Researcher: A phenylalanine in the last helix of the target stands out at this site. The protein is AlpA, a putative DNA-binding transcriptional regulator from Promicromonosporaceae, and the binder is a nanobody.

Target sequence: MTVQSIGAQPGRTVPVLLTPEEVADMLRIPVRSLYVQRSAGRPTPPGVKIGRHLRYRLTDVEAWLDEQFGSAA

Starting nanobody: EVQLVESGGGLVQPGGSLRLSCAASGFTVGDDVMSWVRQAPGKGLEWVSYILPGYGTTNYADSVKGRFTISRDNSKNTLYLQMNSLRAEDTASYYCARFDVLALSFDVWGQGTLVTVSS

The two are predicted to dock like this:
């Protein structure tokens, strides 16, 4: 069972895990575009496999965006 | 035609505040990744902040975290940058820009507004 938590407990931070669909929605791009870019080896947010499911940490997506903004500027 | 127009720059003393505005036309600011980028005199571009479409998750460069706040008002199709606790090193021309996530580049720029932080 995969549990995604948005709330924080006192003294702990629980990472938010996102599906590829949620990441695509955050960026207002088709999820197919995310998959195509990833399979082509182009820059995409880093993800991890949990079983056979691809998931993204929100903090990793944000760090990746920061890096892309720095490179584009 | 797609256009971004910044306003609100000016002269302010250290520790002061300013609010920059960026009026957009030709597209809806809430549908794209929007950002503020600045250029200090004689220096290159430095990314300041972005706001994501839809829900509007925000992030900031370390140099401005806790002092600057990006926001938007979709009913006015306008992006804002609230700048508090200003420092001399914040002196720059400030540009709003739209970020194309697939191209990983800024595709629409405003003309910029000058912010000078000086005693």
């Amino acid at each position: 069972m995969t549990v995604q938590s948005i709330g924080a407990q006192p003294g702990r931070t629980v990472p938010v895990l996102l599906t590829p669909e949620e990441v695509a929605d955050m960026l207002r791009i088709p999820v197919r575009s995310l998959y195509v870019q990833r399979s082509a080896g182009r820059p995409t947010p880093p993800g991890v496999k949990i079983g056979r499911h691809l998931r993204y940490r929100l903090t990793d997506v944000e760090a990746w965006l920061d890096e892309q903004f720095g490179s584009a500027a | 035609e797609v256009q971004l127009v910044e306003s609100g720059g000016g002269l302010v003393q250290p520790g002061g505040s300013l609010r920059l505005s960026c009026a957009a036309s030709g597209f809806t600011v809430g549908d794209d990744v929007m950002s503020w980028v600045r250029q200090a005199p004689g220096k290159g571009l430095e990314w300041v902040s972005y706001i994501l479409p839809g829900y509007g998750t925000t992030n900031y460069a370390d140099s401005v975290k806790g002092r600057f706040t990006i926001s938007r008002d979709n009913s006015k199709n306008t992006l804002y940058l609230q700048m508090n606790s200003l420092r001399a090193e914040d002196t720059a021309s400030y540009y709003c820009a739209r970020f194309d996530v697939l191209a990983l580049s800024f595709d629409v720029w405003g003309q910029g507004t000058l912010v000078t932080v000086s005693s």

How do the two meet?

Modeller: That phenylalanine, F69, is surrounded by the binder's V33, S35, W47, Y50, F99 and F106. CDR2 also lies against target M26 to R28, while CDR3 reaches I29, P43 and W64. Numbering is sequential along each chain, with no antibody scheme. Every structure and outcome here is computed, with outcomes based on a predicted interface score that no experiment has confirmed.

Researcher: What does G56D do in the binder's CDR2?

Modeller: It is superior to the starting design by the score and becomes the incumbent. Neither residue has a stable target contact, but nearby L52 gains target L27, P53 gains a backbone hydrogen bond to R28, and G54 bonds backbone to backbone with M26. Replacing a flexible glycine may settle the loop.

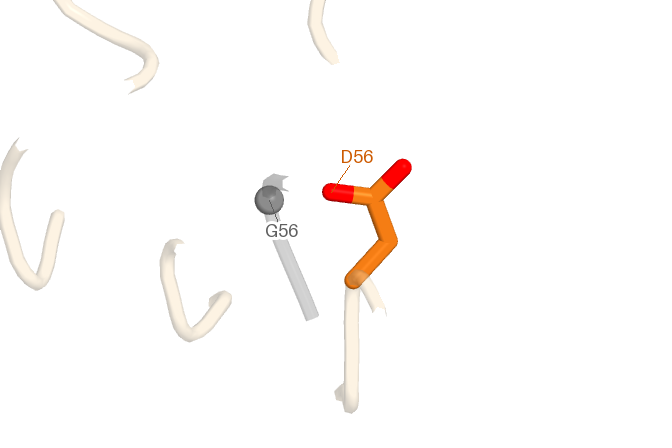
G56D is shown with no target residue near enough to draw; close-ups colour old side chains gray, new ones orange and target residues blue. Here and below, any dashes link polar atoms that lie close in one sampled model; the discussion ignores those that don't recur across predictions.

Researcher: And D31N, in CDR1?

Modeller: It scores about level, so the incumbent stays. The salt bridge to target R28 becomes a hydrogen bond, and binder D56 picks up target P10. The charge appears dispensable.

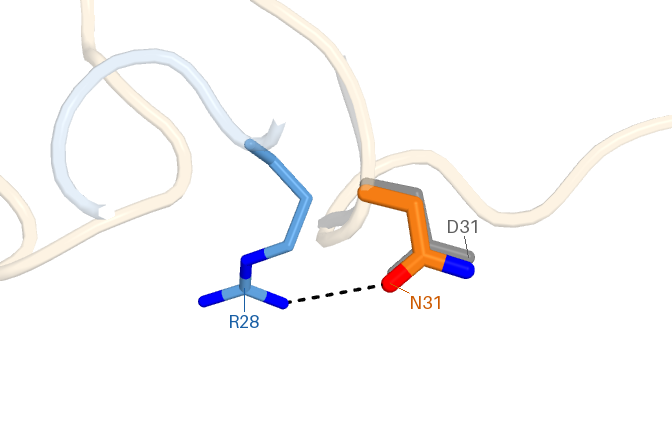
D31N beside target R28.

Researcher: How does G54D fare in CDR2?

Modeller: It is far inferior by the score. The incumbent's glycine shares a backbone bond with target M26, whereas this candidate cannot be placed reliably. A side chain may disturb that close approach.

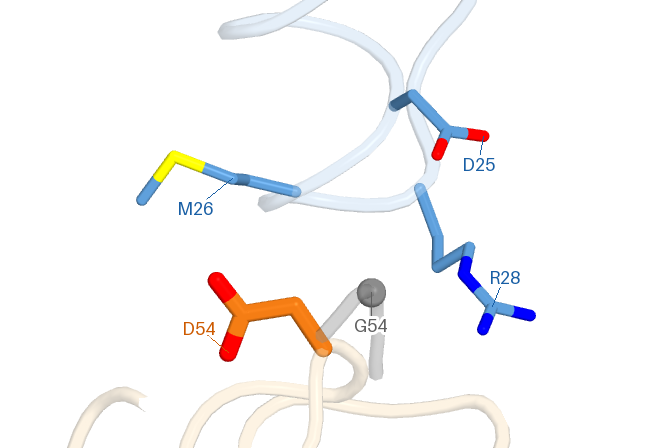
G54D with target D25, M26 and R28.

Researcher: What about D31R?

Modeller: The score is essentially unchanged, and the mutation is not kept. The salt bridge gives way to a positive charge near target R28, and binder P53 loses its bond to that residue. These contacts do not explain the tolerance.

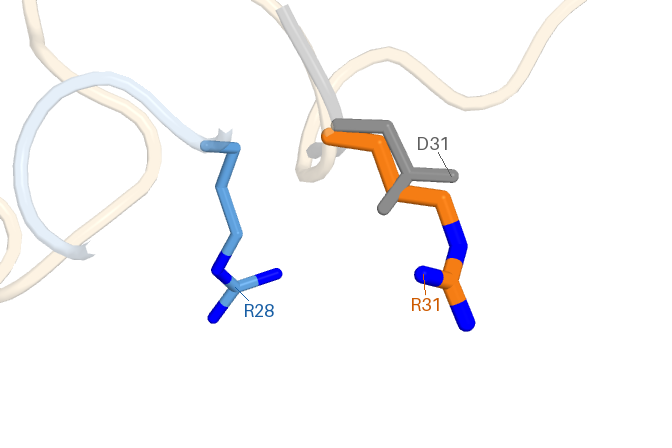
D31R next to target R28.

Researcher: Take P53V/G54Y/Y55E, all in CDR2.

Modeller: That candidate is inferior by a wide margin. In the incumbent, P53 meets target L27 and R28, G54 bonds to M26, and Y55 covers R12, V14, P15 and M26. The new binding geometry is uncertain, and no single mutation can be blamed.

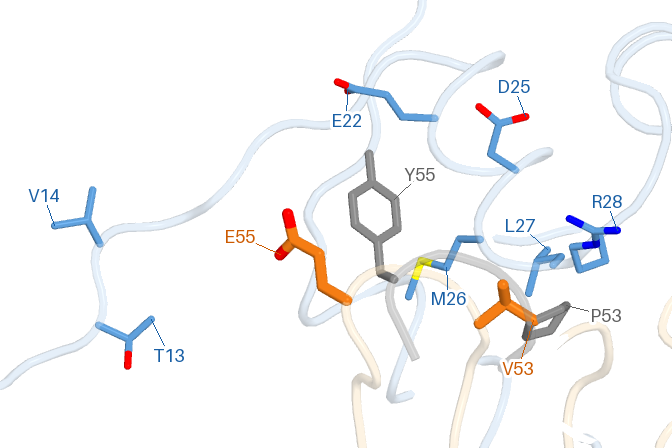
Y55E and P53V near target V14, M26, L27 and R28.

Researcher: And D31Y/L52D/L104V, across all three loops?

Modeller: By the score it is greatly inferior, and no dependable arrangement emerges. Binder D31 pairs with target R28, L52 rests on M26, L27 and L65, and L104 on P43, W64 and Q68. A charge in the greasy L52 site could be costly, but it is not tested alone.

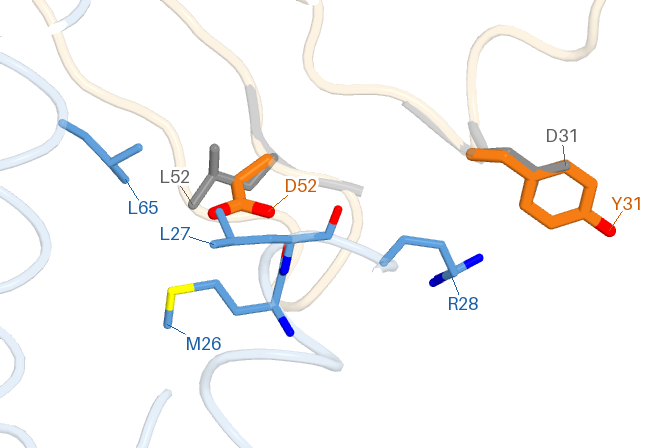
L52D and D31Y, overlaid on the earlier design's pose, with target M26, L27, R28 and L65.

Researcher: What happens with V33I in CDR1?

Modeller: It roughly ties with the incumbent, which stays. Isoleucine touches target F69 as valine does, and binder V101 gains target W64. The extra carbon seems to fit without helping.

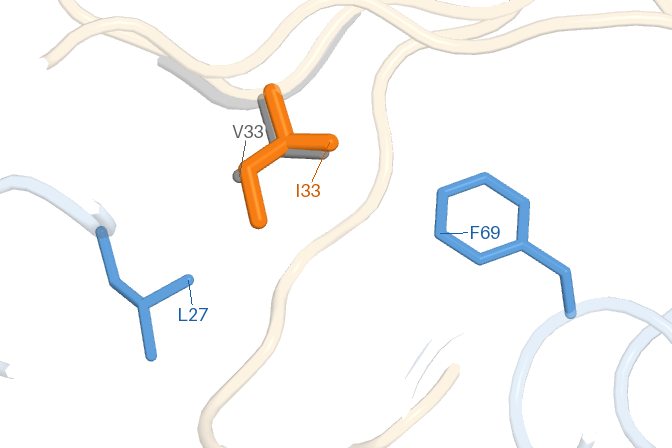
V33I with target L27 and F69.

Researcher: How about L102N in CDR3?

Modeller: The score rates it far inferior. Leucine lies against target I29 and S33, with a backbone hydrogen bond to Q37; asparagine only grazes them, and binder P53 loses its bond to R28. A small polar group probably covers I29 poorly.

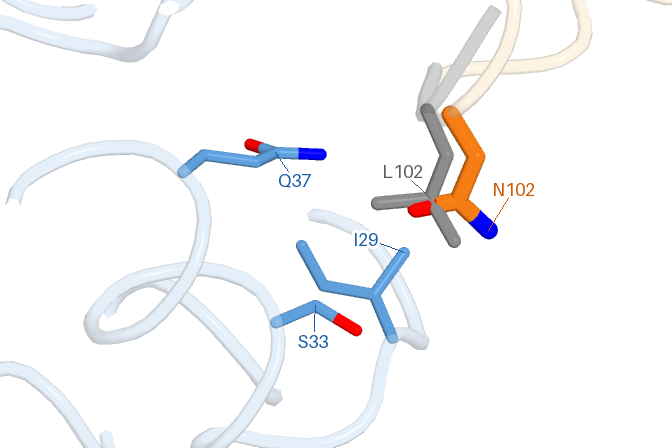
L102N facing target I29, S33 and Q37.

Researcher: And L104Y, in the same loop?

Modeller: It is much inferior to the incumbent. Tyrosine keeps leucine's contacts with target P43, W64 and Q68 and adds a hydrogen bond to the P43 backbone. The contacts leave the drop unexplained, though the ring may suit the space badly.

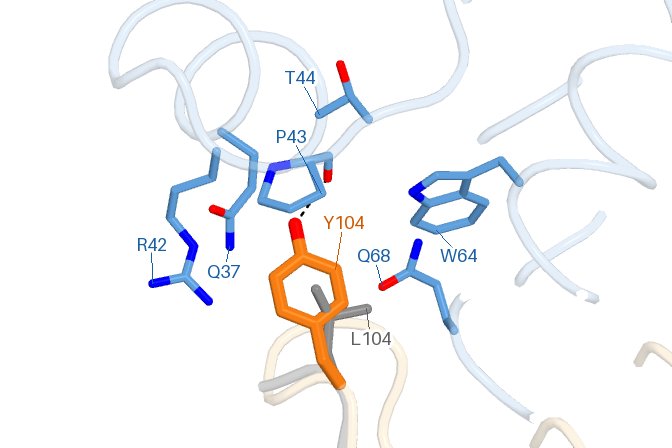
L104Y among target residues including P43, W64 and Q68.

Researcher: What comes of G54M/T57E/S105Y?

Modeller: A markedly inferior score, with no trustworthy placement. In the incumbent, G54 bonds to target M26, T57 skims V14, M26 and E62, and S105 in CDR3 brushes A72. Losing the glycine or bringing an acid near E62 could each hurt.

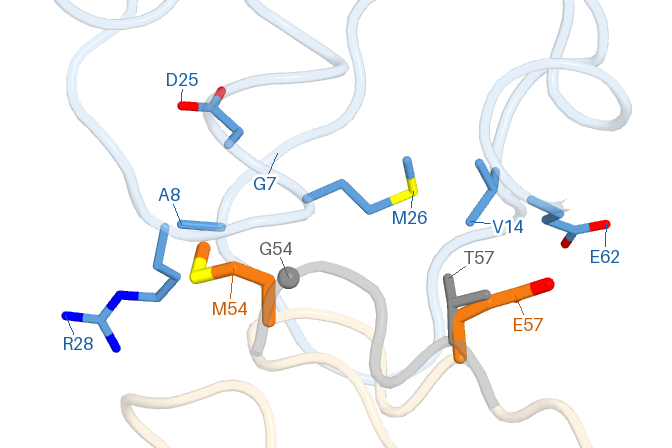
G54M and T57E near target V14, D25, M26 and E62.

Researcher: What does T57Y do in CDR2?

Modeller: It is superior by the score and takes over as the incumbent. Where threonine hardly reaches the target, tyrosine lies across V14, M26, L58 and E62 and hydrogen-bonds to E62. Binder N59 also gains E62. A ring with a polar tip plausibly suits this hydrophobic patch edged by an acid.

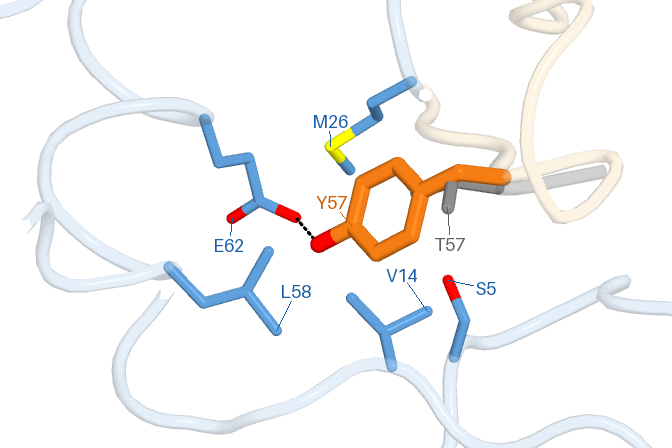
T57Y with target V14, M26, L58 and E62.

Researcher: And D31N/S35L/Y50W?

Modeller: This candidate scores as superior, so all three mutations carry forward. N31 trades the salt bridge to target R28 for a hydrogen bond, and L35 offers F69 a greasier neighbour than serine. W50 retains tyrosine's contacts with L65 and F69 and its bond to D66, and adds E62, while binder F106 leaves F69. D31N alone is neutral in an earlier background, which points toward the other two without separating them.

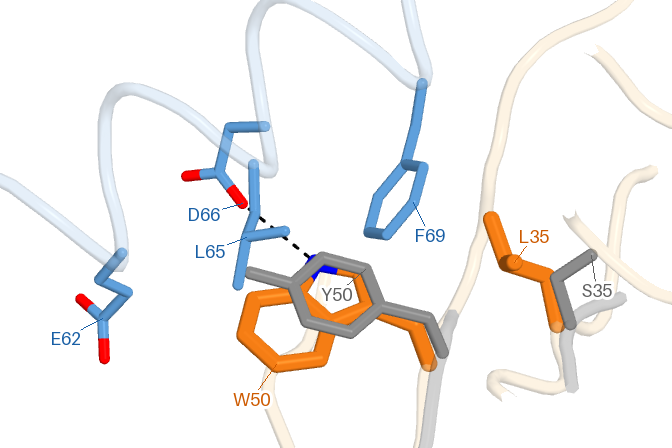
Y50W and S35L beside target E62, L65, D66 and F69.

Researcher: How does L104V do by itself?

Modeller: It comes out inferior. Valine keeps target P43 and Q68 but loses W64; binder F99 also loses Q68, and D56 a contact it now has with Q9. Given the tyrosine result, leucine's size and shape seem to matter.

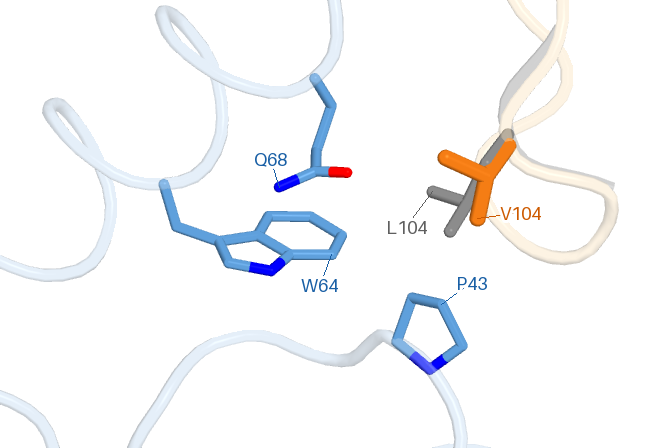
L104V with target P43, W64 and Q68.

Researcher: And G54Y alone?

Modeller: Its score is inferior to the incumbent's. The backbone bond to target M26 disappears, and tyrosine finds no lasting partner. Binder P53 loses L27, Y55 loses R12, and N31 merely touches R28, although V101 gains I29. The side chain probably displaces the loop.

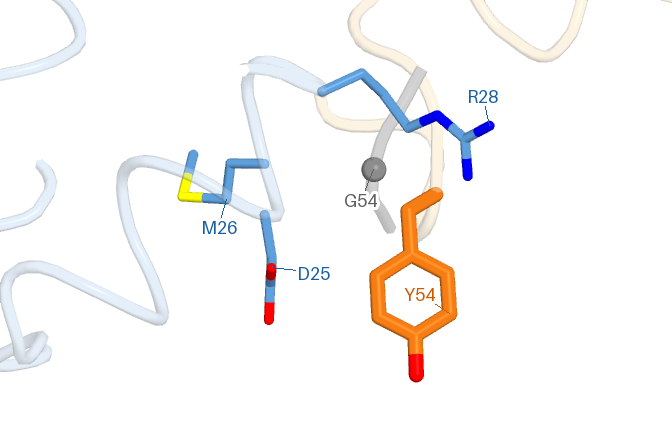
G54Y near target D25, M26 and R28.

Researcher: Consider N31D/L35S/Y57I.

Modeller: It is substantially inferior by the score. D31 scarcely meets target R28, while S35 still touches F69 and binder F106 returns to it. Isoleucine keeps M26 and E62 but lacks the E62 hydrogen bond and tyrosine's reach, which in this incumbent includes G7, A8, V14 and L58. That loss is a likely contributor, though not isolated.

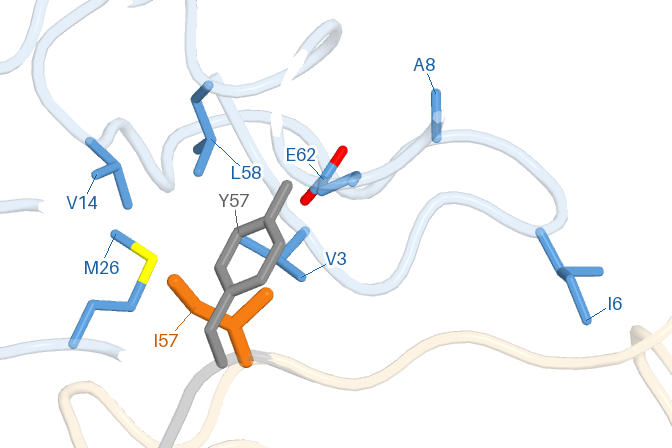
Y57I with target residues including A8, V14, M26, L58 and E62.

Researcher: What about L102Y?

Modeller: The score barely moves, and leucine stays. Tyrosine covers target I29 and S33 as leucine does, although binder F99 and L104 lose Q68. Set against asparagine, this suggests that nonpolar surface matters more here than exact shape.

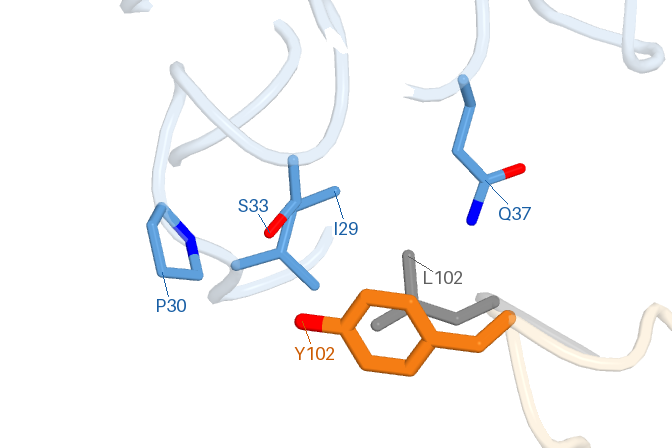
L102Y beside target I29, P30, S33 and Q37.

Researcher: And G54T/Y55K/Y57F?

Modeller: The combination is inferior to the incumbent. T54 hydrogen-bonds to the target's D25 backbone instead of M26, and K55 gives up tyrosine's hold on R12, V14 and M26. F57 keeps only M26 and L58, having no hydroxyl for E62. Any of these could contribute.

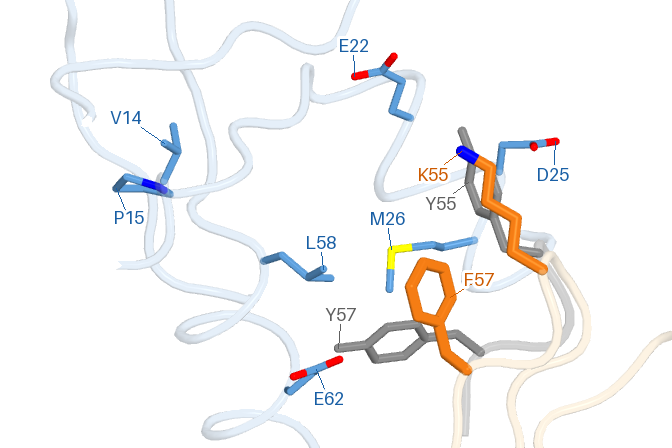
Y57F and Y55K near target V14, M26, L58 and E62.

Researcher: Where does W50Y/D56G/Y57T land?

Modeller: Far inferior by the score. Y50 keeps target D66 and F69 but loses E62 and L65, and neither G56 nor T57 holds a contact. Binder L52 loses L27, G54 its M26 bond and Y55 its R12 contact. V101 and F106 gain I29 and F69, apparently too little to offset a looser CDR2.

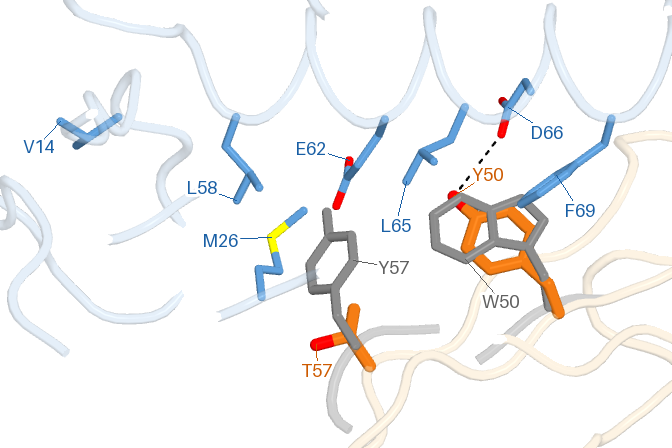
Y57T and W50Y with target V14, M26, L58, E62, L65, D66 and F69.

Researcher: Which design is best overall?

Modeller: The incumbent, carrying D31N/S35L/Y50W/G56D/T57Y. It is far superior to the start by the score, and its interface is predicted with confidence.

Final nanobody: EVQLVESGGGLVQPGGSLRLSCAASGFTVGNDVMLWVRQAPGKGLEWVSWILPGYDYTNYADSVKGRFTISRDNSKNTLYLQMNSLRAEDTASYYCARFDVLALSFDVWGQGTLVTVSS

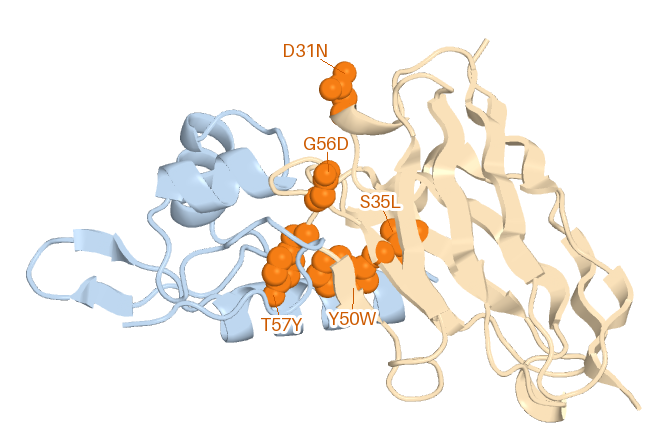
The final complex, with the target pale blue, the binder pale orange and side chains that differ from the start as orange spheres.

Researcher: What does this target want from a binder?

Modeller: The predictions favor hydrophobic side chains around target F69 and L65, supplied by binder V33, L35, W47, W50, L52 and F99, with W50 and N59 hydrogen-bonding to D66. They favor glycine at 54 against the M26 backbone, aspartate over glycine at 56, and tyrosine at 57 to span V14, M26 and L58 and bond to E62. In CDR3 they prefer leucine at 104 against P43 and W64, and leucine or tyrosine at 102 against I29. Position 31 tolerates either charge or none.

They disfavor a side chain at 54, asparagine at 102, and valine or tyrosine at 104. Keeping L52, P53 and Y55 also looks prudent, though these are only changed alongside other mutations.